# Designing a minibinder for an AraC effector-binding domain

The target is a bacterial AraC effector-binding domain-containing protein, possibly a single domain of it. Its binding site spans helices, strands and loops, mixing hydrophobic and polar side chains.

Target sequence: MEIKKCIKSSFSVIGKEGSSNDGNGFVNKLWENANKHFNEVEFLAKKDEKGNVLGIWGLMSDFSRKFNPWKENFTRGLYLAGVEVMDDAQPPDTWIKWIVPPFEYLYIKVDNKYGEAFNYVLNYMDNNNIKLEGAVFDYNCPEENGQLYLFFPIRRL

Starting 66-residue minibinder: MIEYSIELISASPDGKEVRASYSAFEDGKLVFYVDVYLDENGKWEVADYDGISEEEAEEIVDEYFN

Predicted structure:
């Protein structure tokens, strides 16, 4: 397992938004809804030079919408299941746009066991006195057939 | 076609408590999910499930999380 580091400028995601108040399974149902209706926003999706969708993101924020980790022992907050879009894209009805501020990230490819990858990054952060400065995000890479990566914001820019 | 995914739901800043979900979709329709929770002992456990048996949910946790 290899921890990588990057700086990302601000980027925009249009998706289906829900909250911890929506009940059990709400994240799974957001993805079902977003996937079923993806054709409604596909034309807004940011593409790479090969025409592949650039990124599929699971984003999290507390209720302030400033991308802080979830509150009340991380049980309360917002989730967005969506696709990275052009910065000027406007969400159609029933879709929500989040604008992620610039962050520096640690990130890791999840290639076998999810818990191993997650714990590996957190142990690295503890050993190096690095703190999370925002909520952890899911990234599914369409070019890699939906390969999961975890992004750990470590510095607000 | 059946596609599987894992979604992070929430994580504490110190990494001691984490919520995630394993999902199965058939042609874009949710077939089942298993919500999982990282406990204070570093073990992942079933928090909730739908569309499969408890035994199957526990097998998924053991295979993909522990």
């Amino acid at each position: 397992m290899e921890i990588k580091k990057c700086i990302k400028s601000s980027f925009s995601v249009i998706g289906k938004e829900g909250s911890s108040n929506d009940g059990n399974g709400f994240v799974n149902k957001l993805w079902e809804n977003a996937n079923k209706h993806f054709n409604e926003v596909e034309f807004l999706a940011k593409k790479d030079e090969k025409g592949n969708v650039l990124g599929i993101w699971g984003l999290m924020s507390d209720f302030s919408r400033k991308f802080n980790p979830w509150k009340e022992n991380f049980t309360r907050g917002l989730y967005l299941a969506g696709v990275e879009v052009m910065d000027d894209a406007q969400p159609p009805d029933t879709w929500i746009k989040w604008i992620v501020p610039p962050f520096e990230y640690l990130y890791i490819k999840v290639d076998n066991k999810y818990g191993e990858a997650f714990n590996y990054v957190l142990n690295y952060m503890d050993n190096n006195n690095i703190k999370l400065e925002g909520a952890v995000f899911d990234y599914n890479c369409p070019e890699e057939n939906g390969q999961l990566y975890l992004f750990f914001p470590i510095r607000r820019l | 076609m059946i596609e599987y995914s894992i979604e992070l739901i929430s994580a504490s800043p110190d990494g001691k408590e984490v919520r995630a979900s394993y999902s199965a979709f058939e042609d874009g329709k949710l077939v089942f999910y298993v919500d999982v929770y990282l406990d204070e002992n570093g073990k992942w456990e079933v928090a909730d499930y739908d569309g499969i048996s408890e035994e199957e949910a526990e097998e998924i946790v053991d295979e993909y999380f522990n």

The binder's first strand lies against target V27, W31, W70 and F118, with a backbone hydrogen bond to D138. Its second and third strands meet target N28 and E32, and its helix ends at target Y114.

All structures and binding changes here are computed predictions, not measurements. Each substitution is made in the current lead, initially the starting binder.

## F65L

Binder F65, at the end of the helix, rests against target Y114. Can leucine take its place?

Predicted affinity is much lower, and the variant cannot be placed reliably on the target. Leucine probably cannot reproduce the contact between aromatic rings.

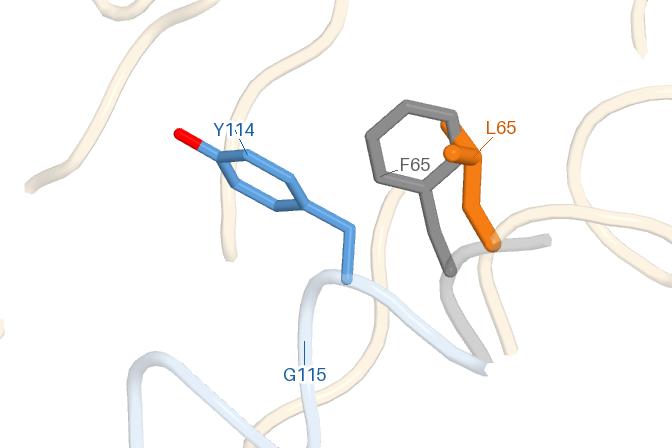
F65L laid onto the earlier pose, with the old side chain gray, the new one orange, and target Y114 and G115 blue. These views use one predicted model apiece and draw its polar contacts as dashes; the text counts only contacts that most of the models share.

## F25I

What happens when binder F25, which lies against target E32 from the second strand, becomes isoleucine?

Predicted binding is weaker, and the binder's position becomes uncertain. A flat ring may cover this part of the target helix better than a branched side chain.

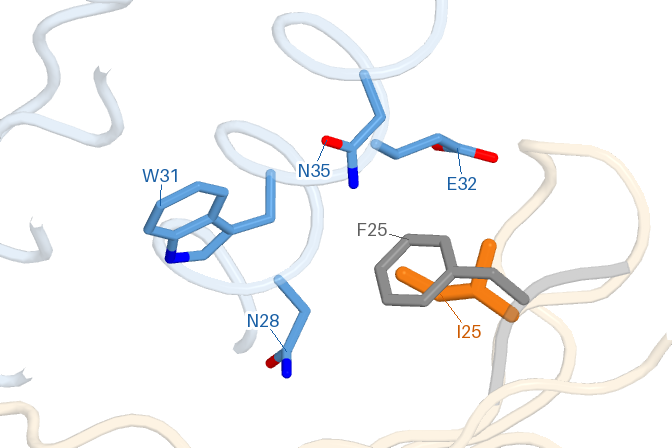
F25I with target N28, W31, E32 and N35.

## L38Y

Binder L38, in the third strand, only grazes target N119. How does tyrosine fare?

The substitution is expected to enhance affinity, and this variant becomes the current lead. Tyrosine settles against N119, probably because its longer side chain spans a gap.

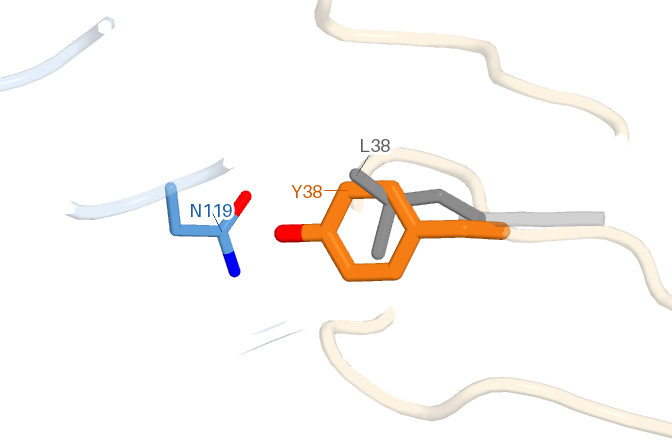
L38Y beside target N119.

## G15L

Binder G15 sits in a loop, just brushing target L122. What does leucine do here?

Predicted affinity is much higher, and G15L is carried forward. Leucine nestles among target V121, L122, M125, L132 and F152, while binder W44 gains contact with target F118. Burying a hydrophobic patch that glycine leaves open likely explains the gain.

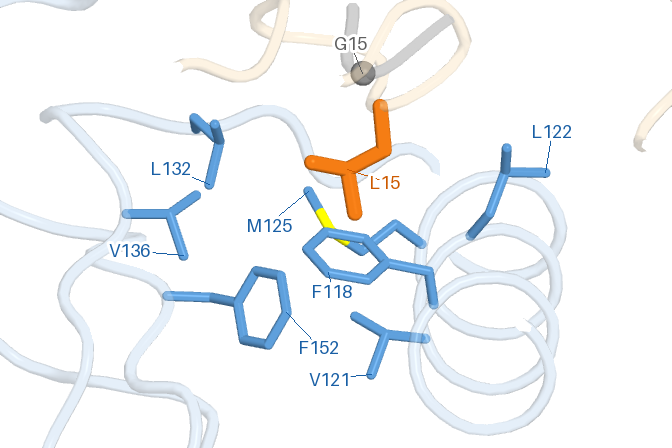
G15L with target F118, V121, L122, M125, L132, V136 and F152.

## K29R

Binder K29, in the third strand, has marginal contact with target E32. Does a switch to arginine matter?

It is predicted to destabilize the complex greatly, leaving no dependable binding arrangement. The positive charge is retained, and lysine's slight contact does not explain the loss.

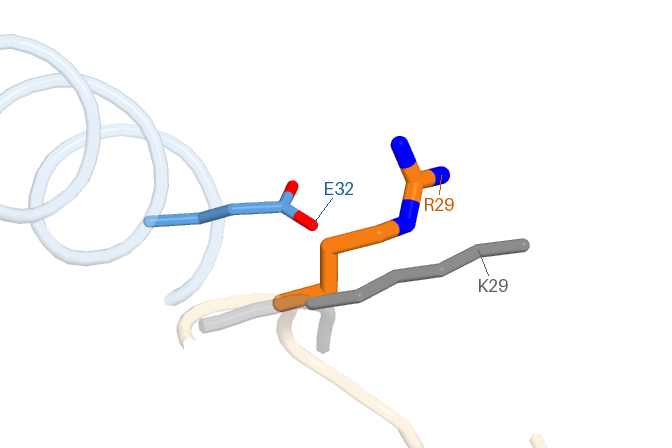
K29R laid onto the earlier pose, with target E32.

## L8W

In the first strand, binder L8 contacts target M60, F118 and V136 and makes a backbone hydrogen bond to D138. What is the effect of tryptophan?

Predicted binding is far weaker. No reliable pose emerges, suggesting that the bulky rings do not fit the space leucine occupies.

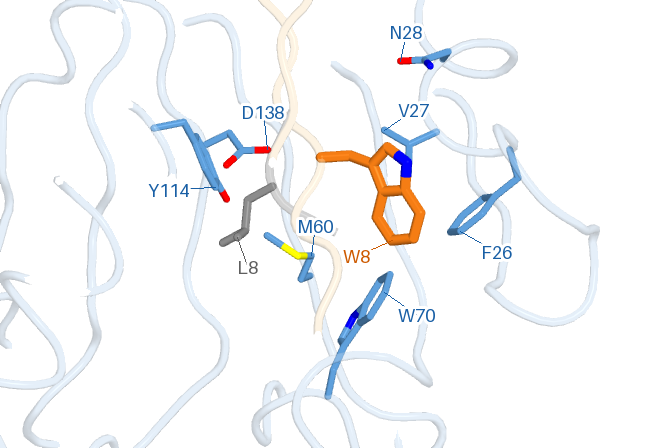
L8W with target residues including V27, M60, W70, Y114 and D138.

## E7R

Binder E7, also in the first strand, lies against target V27 and W31. What follows when arginine reverses its charge?

The change is computed to be favorable and joins the current lead. Arginine keeps both contacts and adds a salt bridge to target D138 and a hydrogen bond to N140. These bonds plausibly outweigh the loss of packing between binder S10 and target F74.

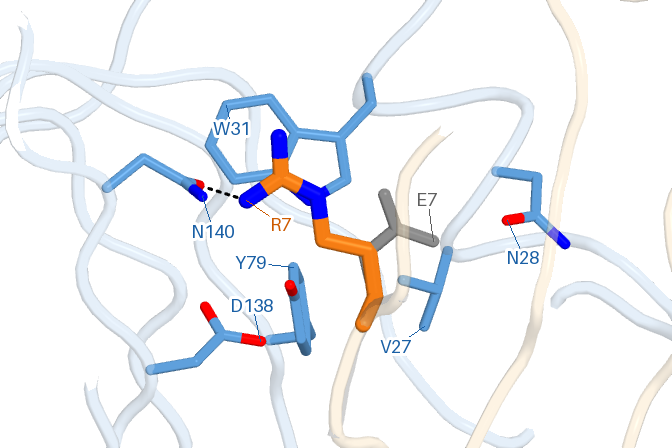
E7R with target V27, N28, W31, Y79, D138 and N140.

## S10M

Further along that strand, binder S10 touches target W70 and hydrogen-bonds to the backbone of F74. How does methionine compare?

Predicted affinity is about the same, so serine stays. Methionine contacts both aromatic residues but gives up the hydrogen bond, apparently an even trade.

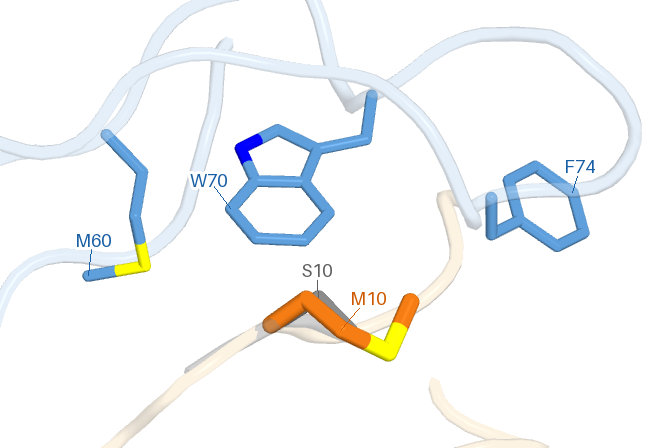
S10M with target M60, W70 and F74.

## Y64Q

Binder Y64, in the helix, shares a backbone-to-backbone hydrogen bond with target Y114. What if it becomes glutamine?

Predicted binding is essentially unchanged, and the current lead stands. The bond, which needs no particular side chain, persists, although one between binder D62 and target K113 disappears.

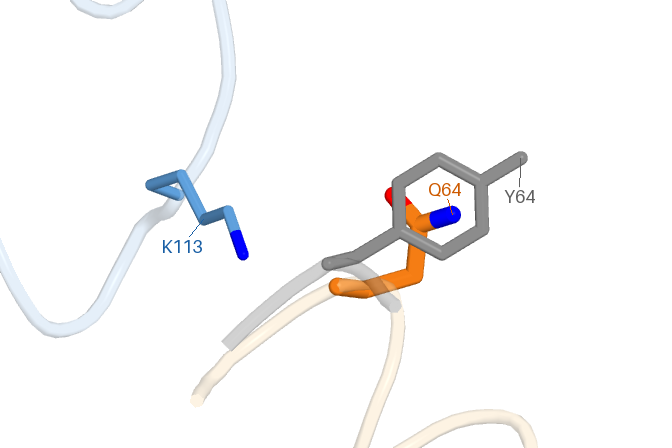
Y64Q beside target K113.

## I6L

Binder I6, in the first strand, leans on target Y114. How does its isomer leucine behave?

It is expected to reduce affinity sharply. Leucine keeps Y114 and reaches target L148, and some contacts form elsewhere, but binder I9 loses target W70 and binder W44 loses target Y114 and G115. Moving the side chain's branch point may disturb the surrounding fit.

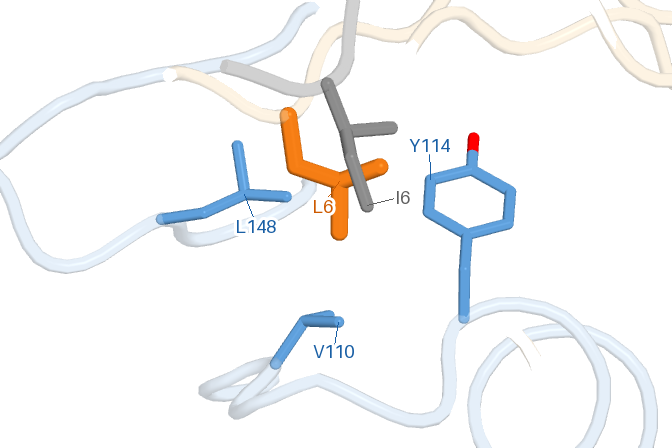
I6L with target V110, Y114 and L148.

## P13M

Binder P13 sits in a loop against target P69 and F74. What does methionine change?

This substitution is computed to be strongly unfavorable. Methionine leaves both partners and only skims target L132, while binder D48 and D62 lose hydrogen bonds to target N24 and K113, respectively. Proline's rigid ring probably holds the loop in shape.

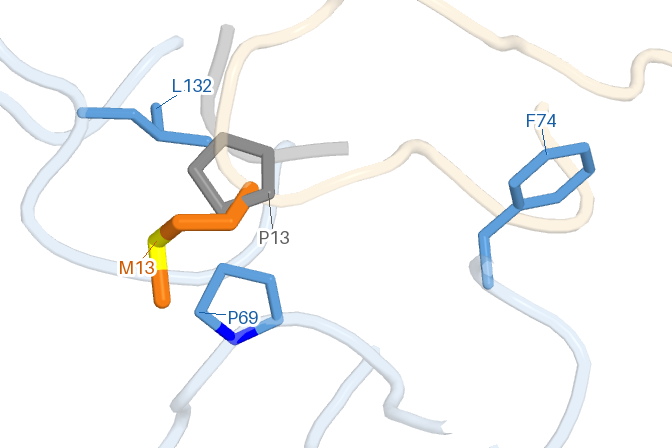
P13M with target P69, F74 and L132.

## D35N

Binder D35, in the third strand, lightly touches target G25 and N28. Does removing its charge with asparagine make a difference?

Predicted affinity hardly moves, and the substitution is not kept. Some contacts shift elsewhere, but asparagine remains just as peripheral, which may be why the charge matters little.

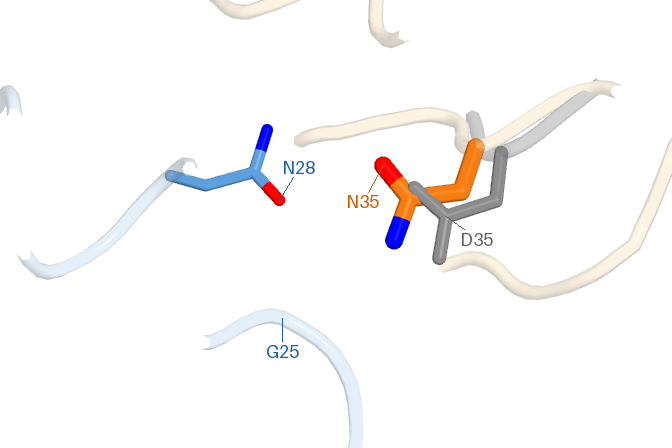
D35N with target G25 and N28.

## W44Y

Binder W44, in a loop, covers target Y114 and G115. Can tyrosine do the same job?

Predicted binding is comparable, and the current lead keeps tryptophan. Tyrosine holds both contacts, while binder I6 reaches target L148 and binder A11 meets target F118. Either aromatic side chain seems adequate.

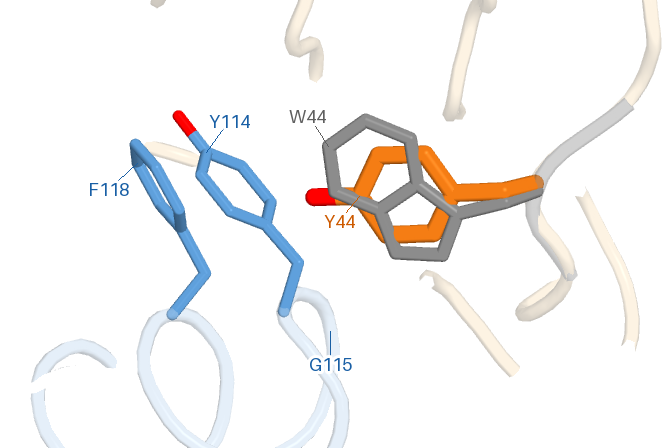
W44Y with target Y114, G115 and F118.

## I6V

What if binder I6, still against target Y114 in the first strand, is shortened to valine?

The change is computed to be neutral and is not adopted. Valine preserves the Y114 contact. Unlike leucine, both valine and isoleucine branch at the beta carbon, a shape that suits strands and may matter more here than size.

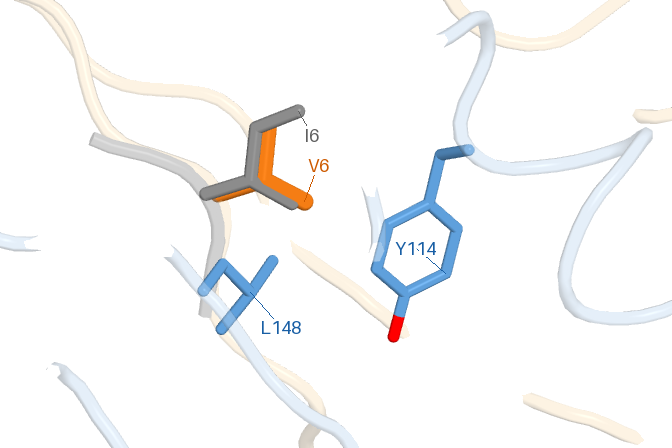
I6V with target Y114 and L148.

## A20N

Binder A20, in the second strand, also contacts target Y114. How does asparagine fare there?

Predicted affinity is far lower, with no trustworthy placement of the binder. A larger, polar side chain probably crowds the tyrosine or is buried without hydrogen-bond partners.

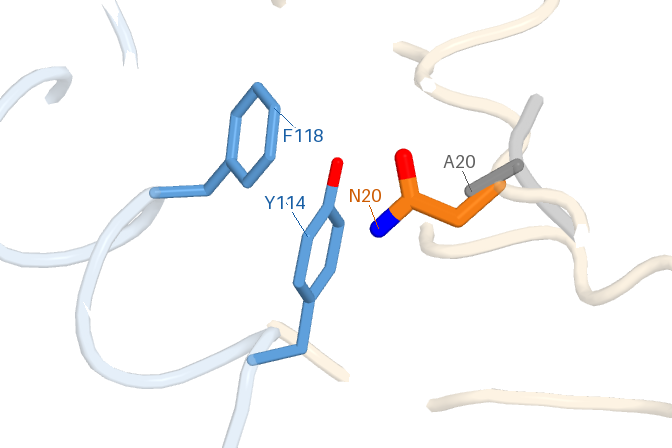
A20N laid onto the earlier pose, with target Y114 and F118.

## F65I

In the current lead's helix, F65 rests on target Y114 and shares a backbone hydrogen bond with G115. What does isoleucine do?

It is predicted to destabilize the complex severely, and the pose becomes uncertain. Together with F65L, this suggests that the position needs phenylalanine's ring and that hydrophobicity alone is insufficient.

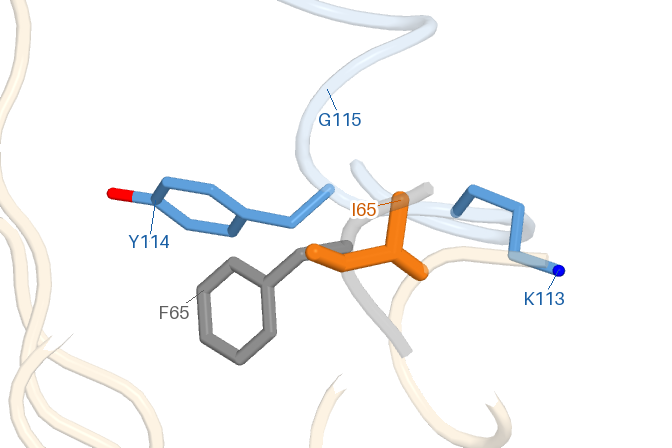
F65I laid onto the earlier pose, with target K113, Y114 and G115.

## D14L

Binder D14, in a loop, scarcely reaches target L122. What comes of placing leucine here?

Predicted binding is much weaker. The new leucine finds no consistent partner and the binder shifts, separating its P13 from target P69 and its L15 from target L122 and F152. Aspartate may support the turn that positions these neighbors.

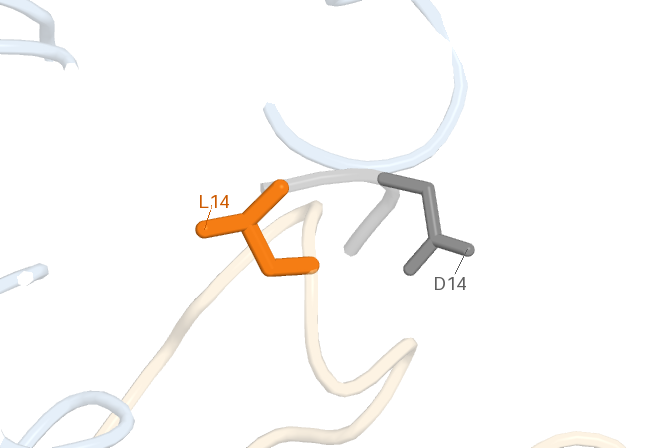
D14L with the earlier binder laid onto the new pose and no target residue near enough to draw.

## What does this target want from a binder?

The best design carries L38Y, G15L and E7R. Its interface is confidently modelled, and its predicted affinity is much higher than the starting binder's.

Final sequence: MIEYSIRLISASPDLKEVRASYSAFEDGKLVFYVDVYYDENGKWEVADYDGISEEEAEEIVDEYFN

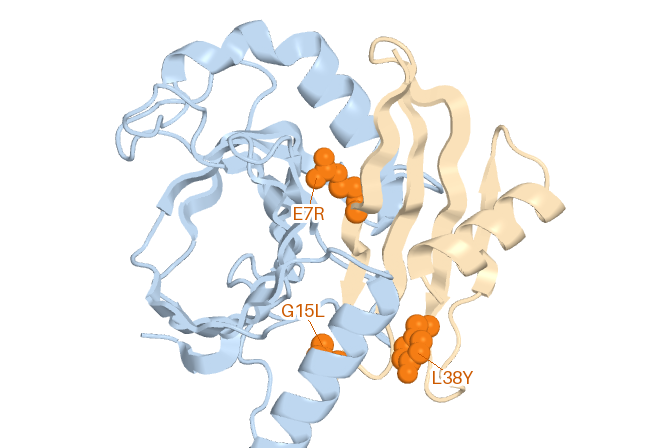
The final complex, with the target pale blue, the binder pale orange and the substituted side chains as orange spheres.

The predictions favor leucine at binder positions 8 and 15, the first against target M60, F118 and V136 and the second in the hydrophobic patch around L122 and F152. They also favor arginine at 7 to engage target D138 and N140, tyrosine at 38 to reach target N119, and phenylalanine at 25 against target E32.

Around target Y114, they favor a precise fit: phenylalanine at binder position 65, a small alanine at 20, a beta-branched residue at 6, and tryptophan or tyrosine at 44. Positions 10, 35 and 64 tolerate the alternatives tried.

The changes to avoid, by these predictions, are extra bulk at 8, a larger polar residue at 20, leucine at 6, arginine at 29, and aliphatic replacements for the rings at 25 and 65. Binder P13 and D14 are best retained, since the larger hydrophobic residues tried there cost their loop its modelled contacts with parts of the target.